How can a nanobody grip a surface that mixes acidic and basic side chains with aromatic rings and exposed backbone? Polar groups give up water when they are buried, so they need suitable partners in return. That is the problem posed by this site on a recombinase domain-containing protein from Pinctada imbricata.

Target sequence: MRDNLMFYNIPEEHDENCSELIGTFMERNLKIPGAKDGVKIERAHRIGKRRRGGHRPIVAKFHSFQDREKVRSASKQLEGTDYGIGQQFPKAVQERRRILIDVMKRERARGKTCTLTVDRLYVNNELYAGPEVTWGKRQQ

Starting nanobody: QVQLVESGGGLVQAEGSLRLSCLVSGDDFEYYTLGWYRQAPGKQREFVARIYEDGNTNYADSVRGRFTISKDNSKKTLYLQMGSLQPEDTAVYYCRLFPRDAYWGQGTQVTVSS

A model of the two together, with the target as the first chain:
Amino acid sequence: MRDNLMFYNIPEEHDENCSELIGTFMERNLKIPGAKDGVKIERAHRIGKRRRGGHRPIVAKFHSFQDREKVRSASKQLEGTDYGIGQQFPKAVQERRRILIDVMKRERARGKTCTLTVDRLYVNNELYAGPEVTWGKRQQ
Amino acid sequence: QVQLVESGGGLVQAEGSLRLSCLVSGDDFEYYTLGWYRQAPGKQREFVARIYEDGNTNYADSVRGRFTISKDNSKKTLYLQMGSLQPEDTAVYYCRLFPRDAYWGQGTQVTVSS
Repeated sequence: MRDNLMFYNIPEEHDENCSELIGTFMERNLKIPGAKDGVKIERAHRIGKRRRGGHRPIVAKFHSFQDREKVRSASKQLEGTDYGIGQQFPKAVQERRRILIDVMKRERARGKTCTLTVDRLYVNNELYAGPEVTWGKRQQ
Repeated sequence: QVQLVESGGGLVQAEGSLRLSCLVSGDDFEYYTLGWYRQAPGKQREFVARIYEDGNTNYADSVRGRFTISKDNSKKTLYLQMGSLQPEDTAVYYCRLFPRDAYWGQGTQVTVSS
């Protein structure tokens, strides 16, 4: 089970402690009372090379999946801000999602109801098993 | 200096589809947080969708499930695929880059006829 969340556009600080940054963020920006002490972060760090522009995302691993989901569901508090929260997807999952997003666009243009859950696409409530998914599995 | 050039707007019938593009000049495209905003006549500019450097996305509730934001790092282009368009989606759509100093494009008009 993935207990990680991605946090976007949190300003970088010299000698920062990412767990403390995320703790403050959960209370102040996500409006989760007592989160700094009540939501246990197992580890947190920046991802990627240091760079001149922007702020590298922070990945945080939550001790509890329930707390991770509580934090993720509070992301609506960020809609009008520069901050964001997202799921951490492994590269292989991201690649599958990209393909399925294209399928989803095609099927929605045809009037179908589509739901994408991690790396599974449902079209009219049936799991999509078309060539884009089956082809990749068979060729590898 | 970063420049943002939107294109792809136009007139479309309700329930129709349209794809907006935003060409971004400048280095480090792949590390930008990029987004779409829109402004209807007489209203304040509002958030539509955002994509982060790793491909994660956020959407406004009013467009979730109908719009898809994406990017192509090799073409330095941000996209907004808009489906199931309704007259209330009529607005000027702006591309925005989210470094420390936010940049905006000139906008592209989308008009959805009933």

All structures and binding effects here come from a model's predictions, not from measurement. Residues are numbered sequentially along each chain, without an antibody numbering scheme. Each step makes substitutions in the reference, the best binder so far.

## Step 1

How do Tyr52His in CDR2 and Arg100Glu in CDR3 fare?

Prediction: The variant ranks far lower and cannot be placed reliably. Binder Tyr52 normally rests against target Tyr8 and Gly84, while Arg100 has no stable partner. Poorer ring packing or the charge reversal could be responsible.

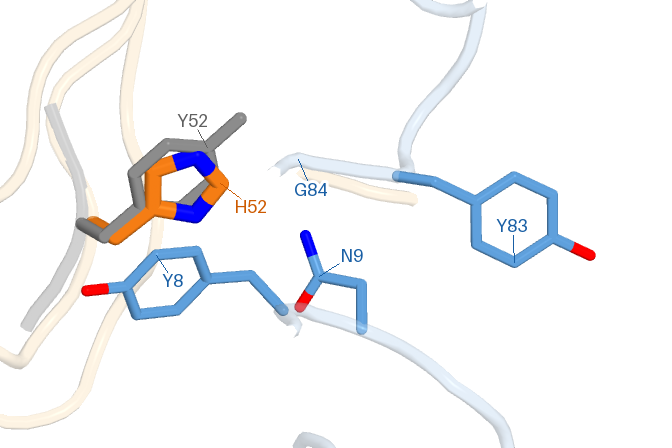
Tyr52His is overlaid on the earlier pose, with the old side chain gray, the new one orange and target residues, including Tyr8 and Gly84, blue. Dashes in these pictures mark polar contacts in a single prediction; a bond that most other predictions lack is treated as absent in the text.

## Step 2

What follows from Glu53Asp in CDR2 and Phe98Pro in CDR3?

Prediction: The pair underperforms badly in silico, leaving the pose uncertain. Shorter aspartate may miss Glu53's salt bridge to target Arg51, and proline removes the aromatic ring lying against target Asp82.

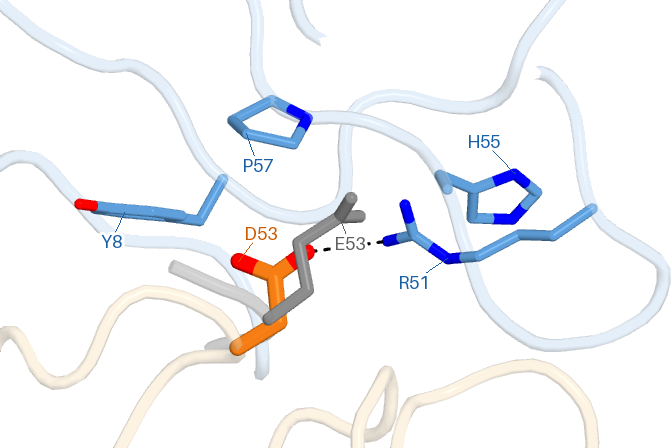
Glu53Asp is shown near target Arg51 and Pro57.

## Step 3

What if CDR2 takes Glu53Met and Asn56Ile?

Prediction: It ranks far lower, with no dependable pose. Binder Asn56 nestles against target Tyr8 and hydrogen-bonds to it and to the target's Gln87 backbone. Hydrophobic side chains cannot reproduce those bonds or Glu53's salt bridge, a plausible cause.

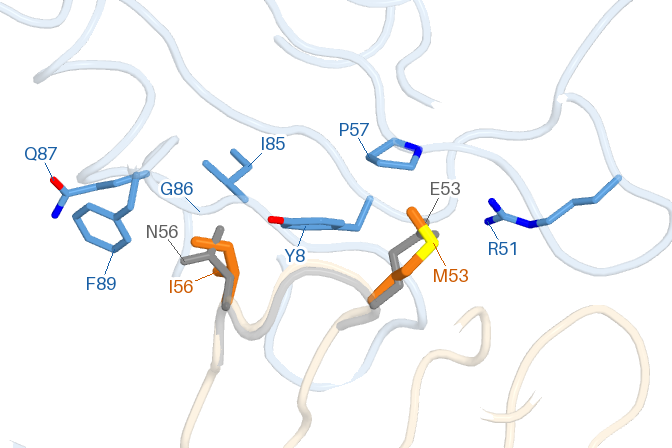
Asn56Ile and Glu53Met are overlaid on the earlier pose near target Tyr8, Arg51 and Gln87.

## Step 4

How does Tyr52Ala combine with Asn56Arg?

Prediction: This design ranks far below the reference, and its placement is unresolved. Both original residues touch target Tyr8, so removing a ring and adding a long cation probably disrupts that patch.

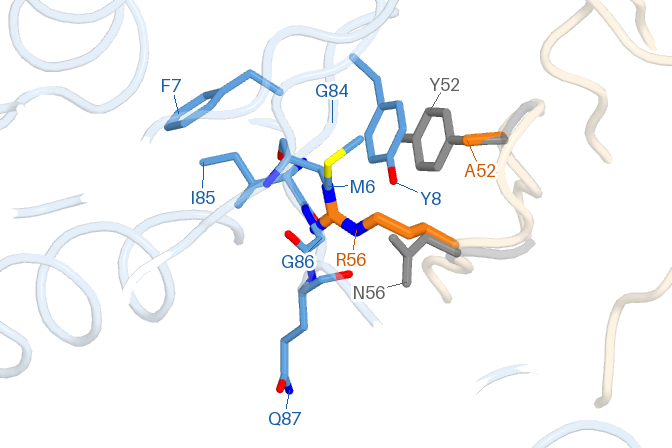
Asn56Arg and Tyr52Ala are overlaid on the earlier pose near target Tyr8 and Gly84.

## Step 5

What about Thr33Tyr in CDR1 with Asn56Leu?

Prediction: They underperform severely in silico, without a trustworthy pose. Bulky tyrosine may not fit where Thr33 hydrogen-bonds to target Asn9, and leucine lacks Asn56's bonding amide.

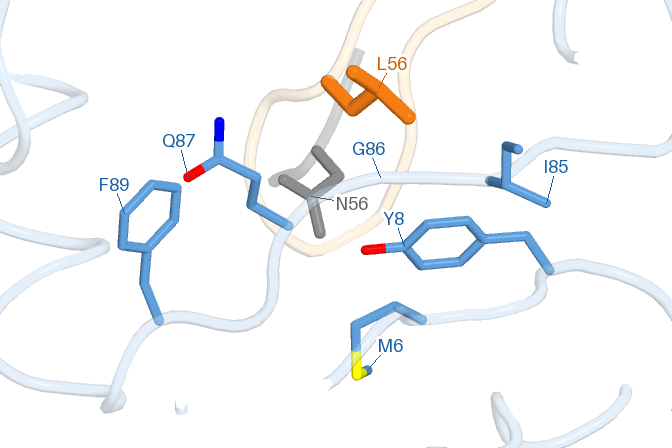
Asn56Leu appears beside target Tyr8 and Gln87.

## Step 6

Where do Tyr32Arg in CDR1 and Tyr52Phe leave the design?

Prediction: It ranks far higher and becomes the reference. Phe52 keeps the packing against target Tyr8 and Gly84, suggesting the hydroxyl is dispensable, while binder position 32 has no lasting contact before or after.

Elsewhere, binder Arg50 and Asn58 gain hydrogen bonds to the target backbone at Leu78 and Ile85, respectively. The binder's backbone gains a bond from Phe67 to target Arg108 and loses that from Asp61 to target Glu79. Neither substitution can be credited alone.

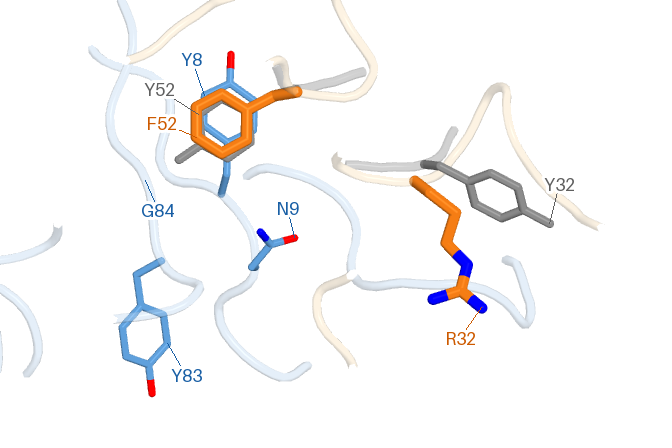
Tyr52Phe and Tyr32Arg are shown with target Tyr8 and Gly84.

## Step 7

What do Arg50Asn and Glu53Tyr do in CDR2?

Prediction: The result ranks much lower, with no reliable placement. Asparagine is probably too short to match Arg50's bonds to the target backbone at Leu78, Thr81 and Tyr83, and tyrosine offers target Arg51 no opposing charge.

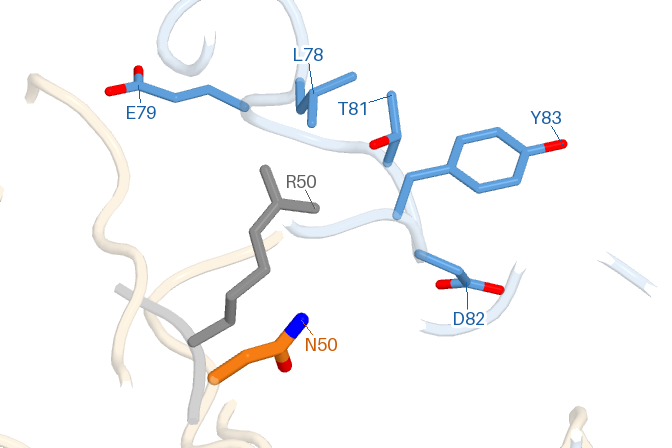
Arg50Asn is shown near target Leu78, Thr81 and Tyr83.

## Step 8

How do Glu53Val and Asn56Arg compare with the reference?

Prediction: They underperform heavily in silico, and the pose is doubtful. Valine cannot form the salt bridge with target Arg51, while arginine may crowd the space beside target Tyr8.

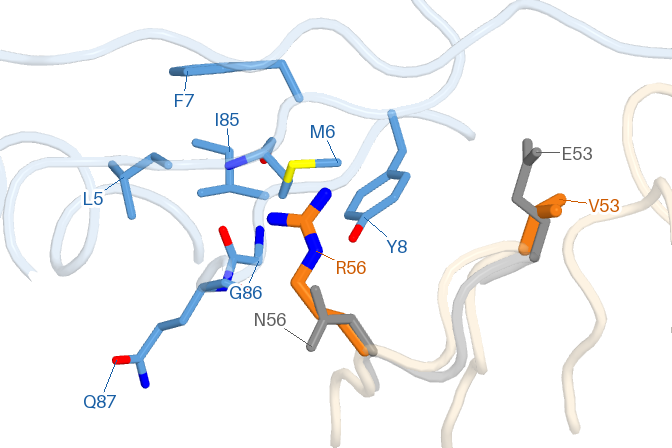
Asn56Arg and Glu53Val are overlaid on the earlier pose near target Tyr8 and Gln87.

## Step 9

What comes of Gly55Asp in CDR2 and Arg100Lys?

Prediction: This pair outperforms the reference in silico and is carried forward. Neither old residue has a steady partner. Now Asp55 grazes target Arg98, and Lys100 lies against target Gly54 and His55 while hydrogen-bonding to the target's Arg52 backbone. Either addition may help.

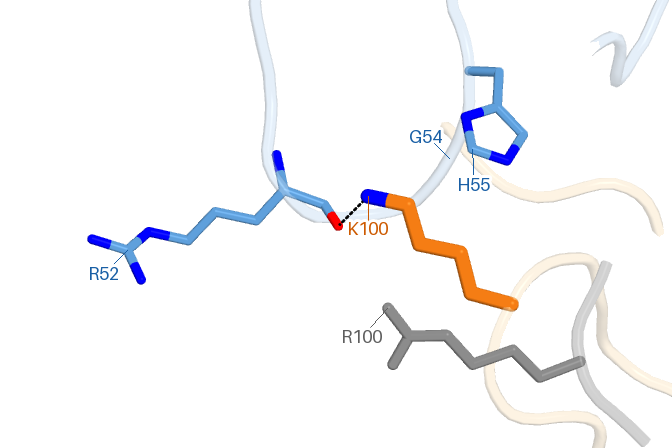
Arg100Lys appears with target Arg52, Gly54 and His55.

## Step 10

What if CDR2 receives Arg50Lys and Tyr59Asp?

Prediction: The variant ranks higher and is the new reference. Lys50 keeps the bonds to the target backbone at Thr81 and Tyr83 but drops those at Leu78 and Glu79. Binder position 59 only brushes target Glu79 either way. Binder Phe47 gains packing against target Gly80, and binder Asp61 regains its backbone bond to target Glu79, so the benefit may lie in the surrounding fit.

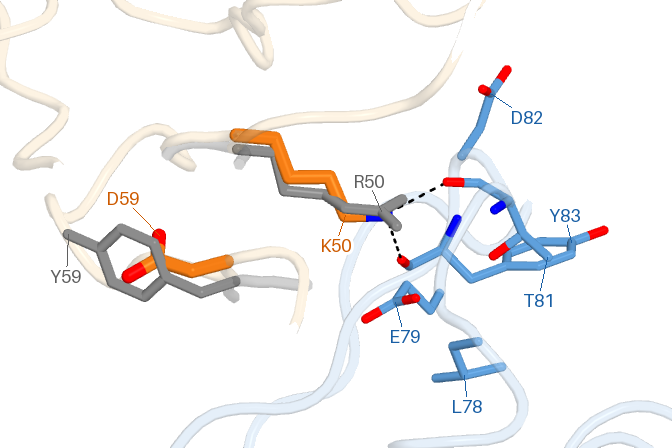
Arg50Lys and Tyr59Asp are shown with target Glu79, Thr81 and Tyr83.

## Step 11

How do Lys50Tyr and Asn58His fare in CDR2?

Prediction: They rank far lower, leaving no convincing pose. Binder Asn58 only skims target residues 83 to 85. Losing the lysine's backbone bonds is a likely cause, although histidine could also crowd the site.

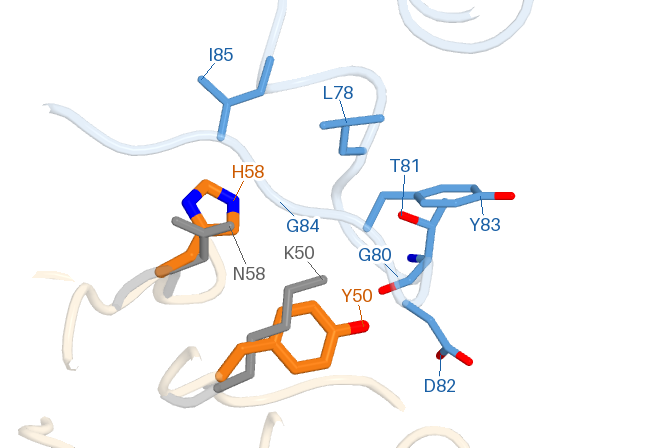
Asn58His and Lys50Tyr are overlaid on the earlier pose near target Thr81, Tyr83 and Ile85.

## Step 12

What happens with Asp54Thr and Asp55Ser in CDR2?

Prediction: The design underperforms by a wide margin in silico. Thr54 preserves the hydrogen bond and packing with target Tyr8, but Ser55 loses the salt bridge that Asp55 by now makes with target Arg98. Binder Ser70's bond to target Lys105 is among other losses. Negative charge on this turn appears useful.

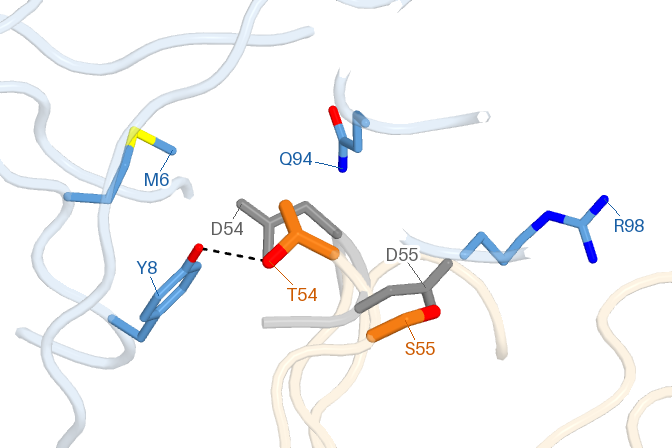
Asp54Thr and Asp55Ser are shown near target Tyr8 and Arg98.

## Step 13

What about Arg32Lys with Asn56Asp?

Prediction: The pair ranks far lower and cannot be positioned with confidence. In the reference, Arg32 now leans on target Gly53, which lysine may do less well. Aspartate has asparagine's shape but lacks its hydrogen-bond donor, which may matter near target Tyr8 and Gln87.

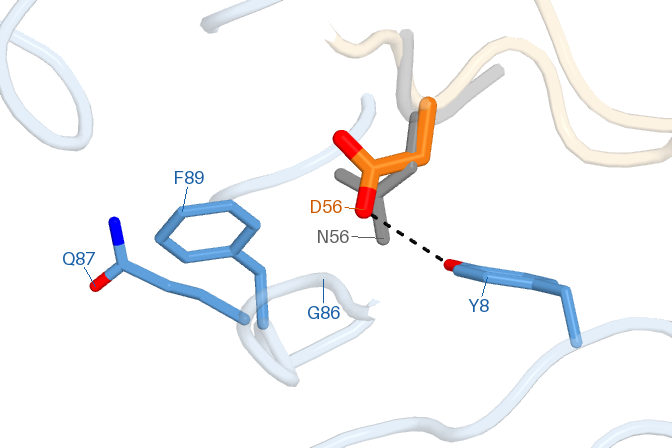
Asn56Asp appears beside target Tyr8 and Gln87.

## Step 14

Where do Asp54Asn and Phe98His place the design?

Prediction: It ranks far below the reference. Asn54 still bonds to target Tyr8 and adds a bond to the target's Gln87 backbone, but stops packing against the ring. Binder Asn56 loses both its bond and its packing there. His98 trades packing for a hydrogen bond with target Asp82. The new bonds apparently do not compensate.

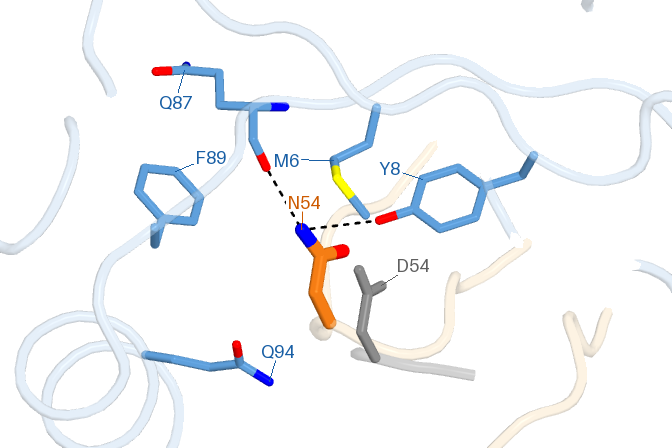
Asp54Asn is shown with target Tyr8 and Gln87.

## Step 15

How does Glu53Lys combine with Arg96Trp in CDR3?

Prediction: Together they underperform in silico. Lys53 still touches target Pro57 but loses the salt bridge to target Arg51, and Trp96 merely grazes target Asp82, formerly Arg96's ionic partner. Lost charge pairing probably outweighs the contacts gained elsewhere.

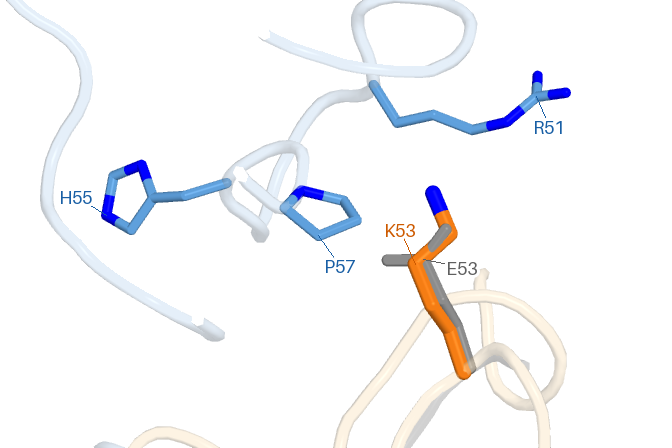
Glu53Lys appears near target Arg51 and Pro57.

## Step 16

What follows from Asp28Ser in CDR1 and Asn56Val?

Prediction: The variant ranks lower. Ser28 retains little of Asp28's contact with target Gly53. Val56 still sits against target Tyr8, but the hydrogen bonds to that residue and to target Gln87 disappear, which may explain the decline.

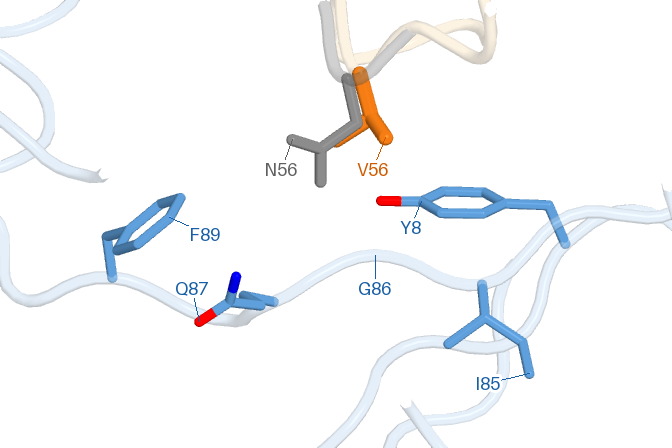
Asn56Val is shown beside target Tyr8 and Gln87.

## Step 17

What do Thr33Asn and Asn56Met bring?

Prediction: They underperform sharply in silico. Asn33 maintains the bond to target Asn9. Met56 spreads across target Tyr8 and residues 84 to 86 without hydrogen bonding, and binder Pro99 and Lys100 lose some packing. Broader nonpolar contact seems a poor replacement for the amide.

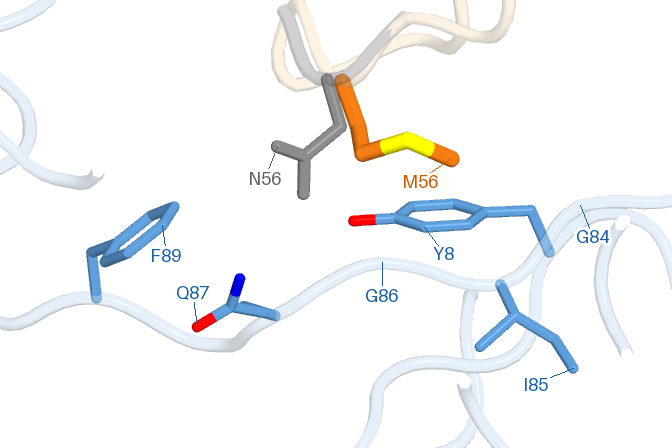
Asn56Met appears with target Tyr8, Gly84, Ile85 and Gly86.

## Step 18

What if Arg32Tyr and Lys50Arg restore two starting residues?

Prediction: The design ranks far lower. Tyr32 touches target Gly54 as well as Gly53, and Arg50 adds a bond to the target's Leu78 backbone, while binder Lys100 loses its packing against target His55. These contacts do not explain so large a drop.

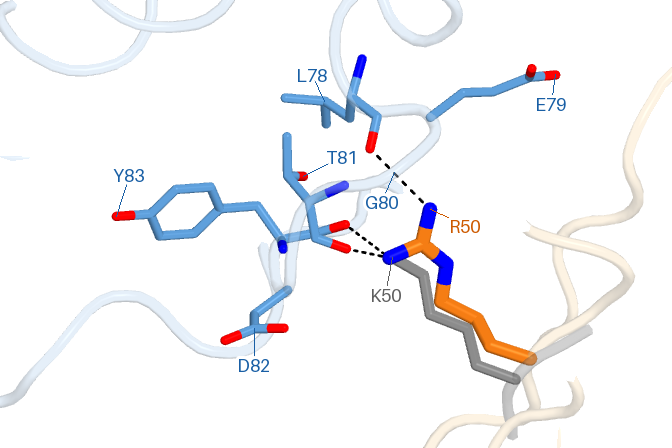
Lys50Arg is shown near target Leu78, Thr81 and Tyr83.

## What this target wants

The best design is the reference from step 10, which ranks far higher than the start and has a confidently predicted interface. It carries Tyr32Arg, Arg50Lys, Tyr52Phe, Gly55Asp, Tyr59Asp and Arg100Lys.

Final sequence: QVQLVESGGGLVQAEGSLRLSCLVSGDDFEYRTLGWYRQAPGKQREFVAKIFEDDNTNDADSVRGRFTISKDNSKKTLYLQMGSLQPEDTAVYYCRLFPKDAYWGQGTQVTVSS

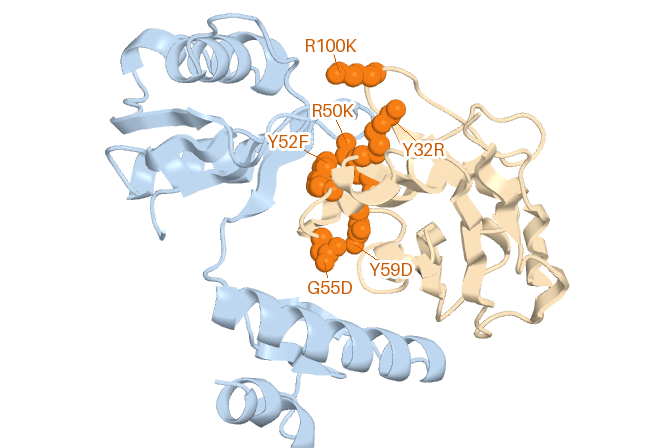
The final complex shows the target in pale blue and the binder in pale orange, with side chains changed from the start as orange spheres.

The predictions favor an interface centered on CDR2. Around target Tyr8, the binder supplies an aromatic ring at Phe52, a small acid at Asp54 and an amide at Asn56. Binder Lys50 donates hydrogen bonds to the target backbone, and Thr33 offers a small polar partner to target Asn9.

They also favor matched charges: binder Glu53, Asp55 and Arg96 pair with target Arg51, Arg98 and Asp82, respectively, with binder Phe98 packed against the last. Binder Arg32, Pro99 and Lys100 line the target loop from Arg52 to His55, while framework residues, including Thr68 and Ser70, meet the target helix around Lys105.

The changes to avoid, by these predictions, are those that remove the charge pairs, replace Asn56, or put a small or more polar side chain at binder position 52. Extra contacts alone do not ensure a higher rank. Because every step changes two residues, each single-position preference remains an inference.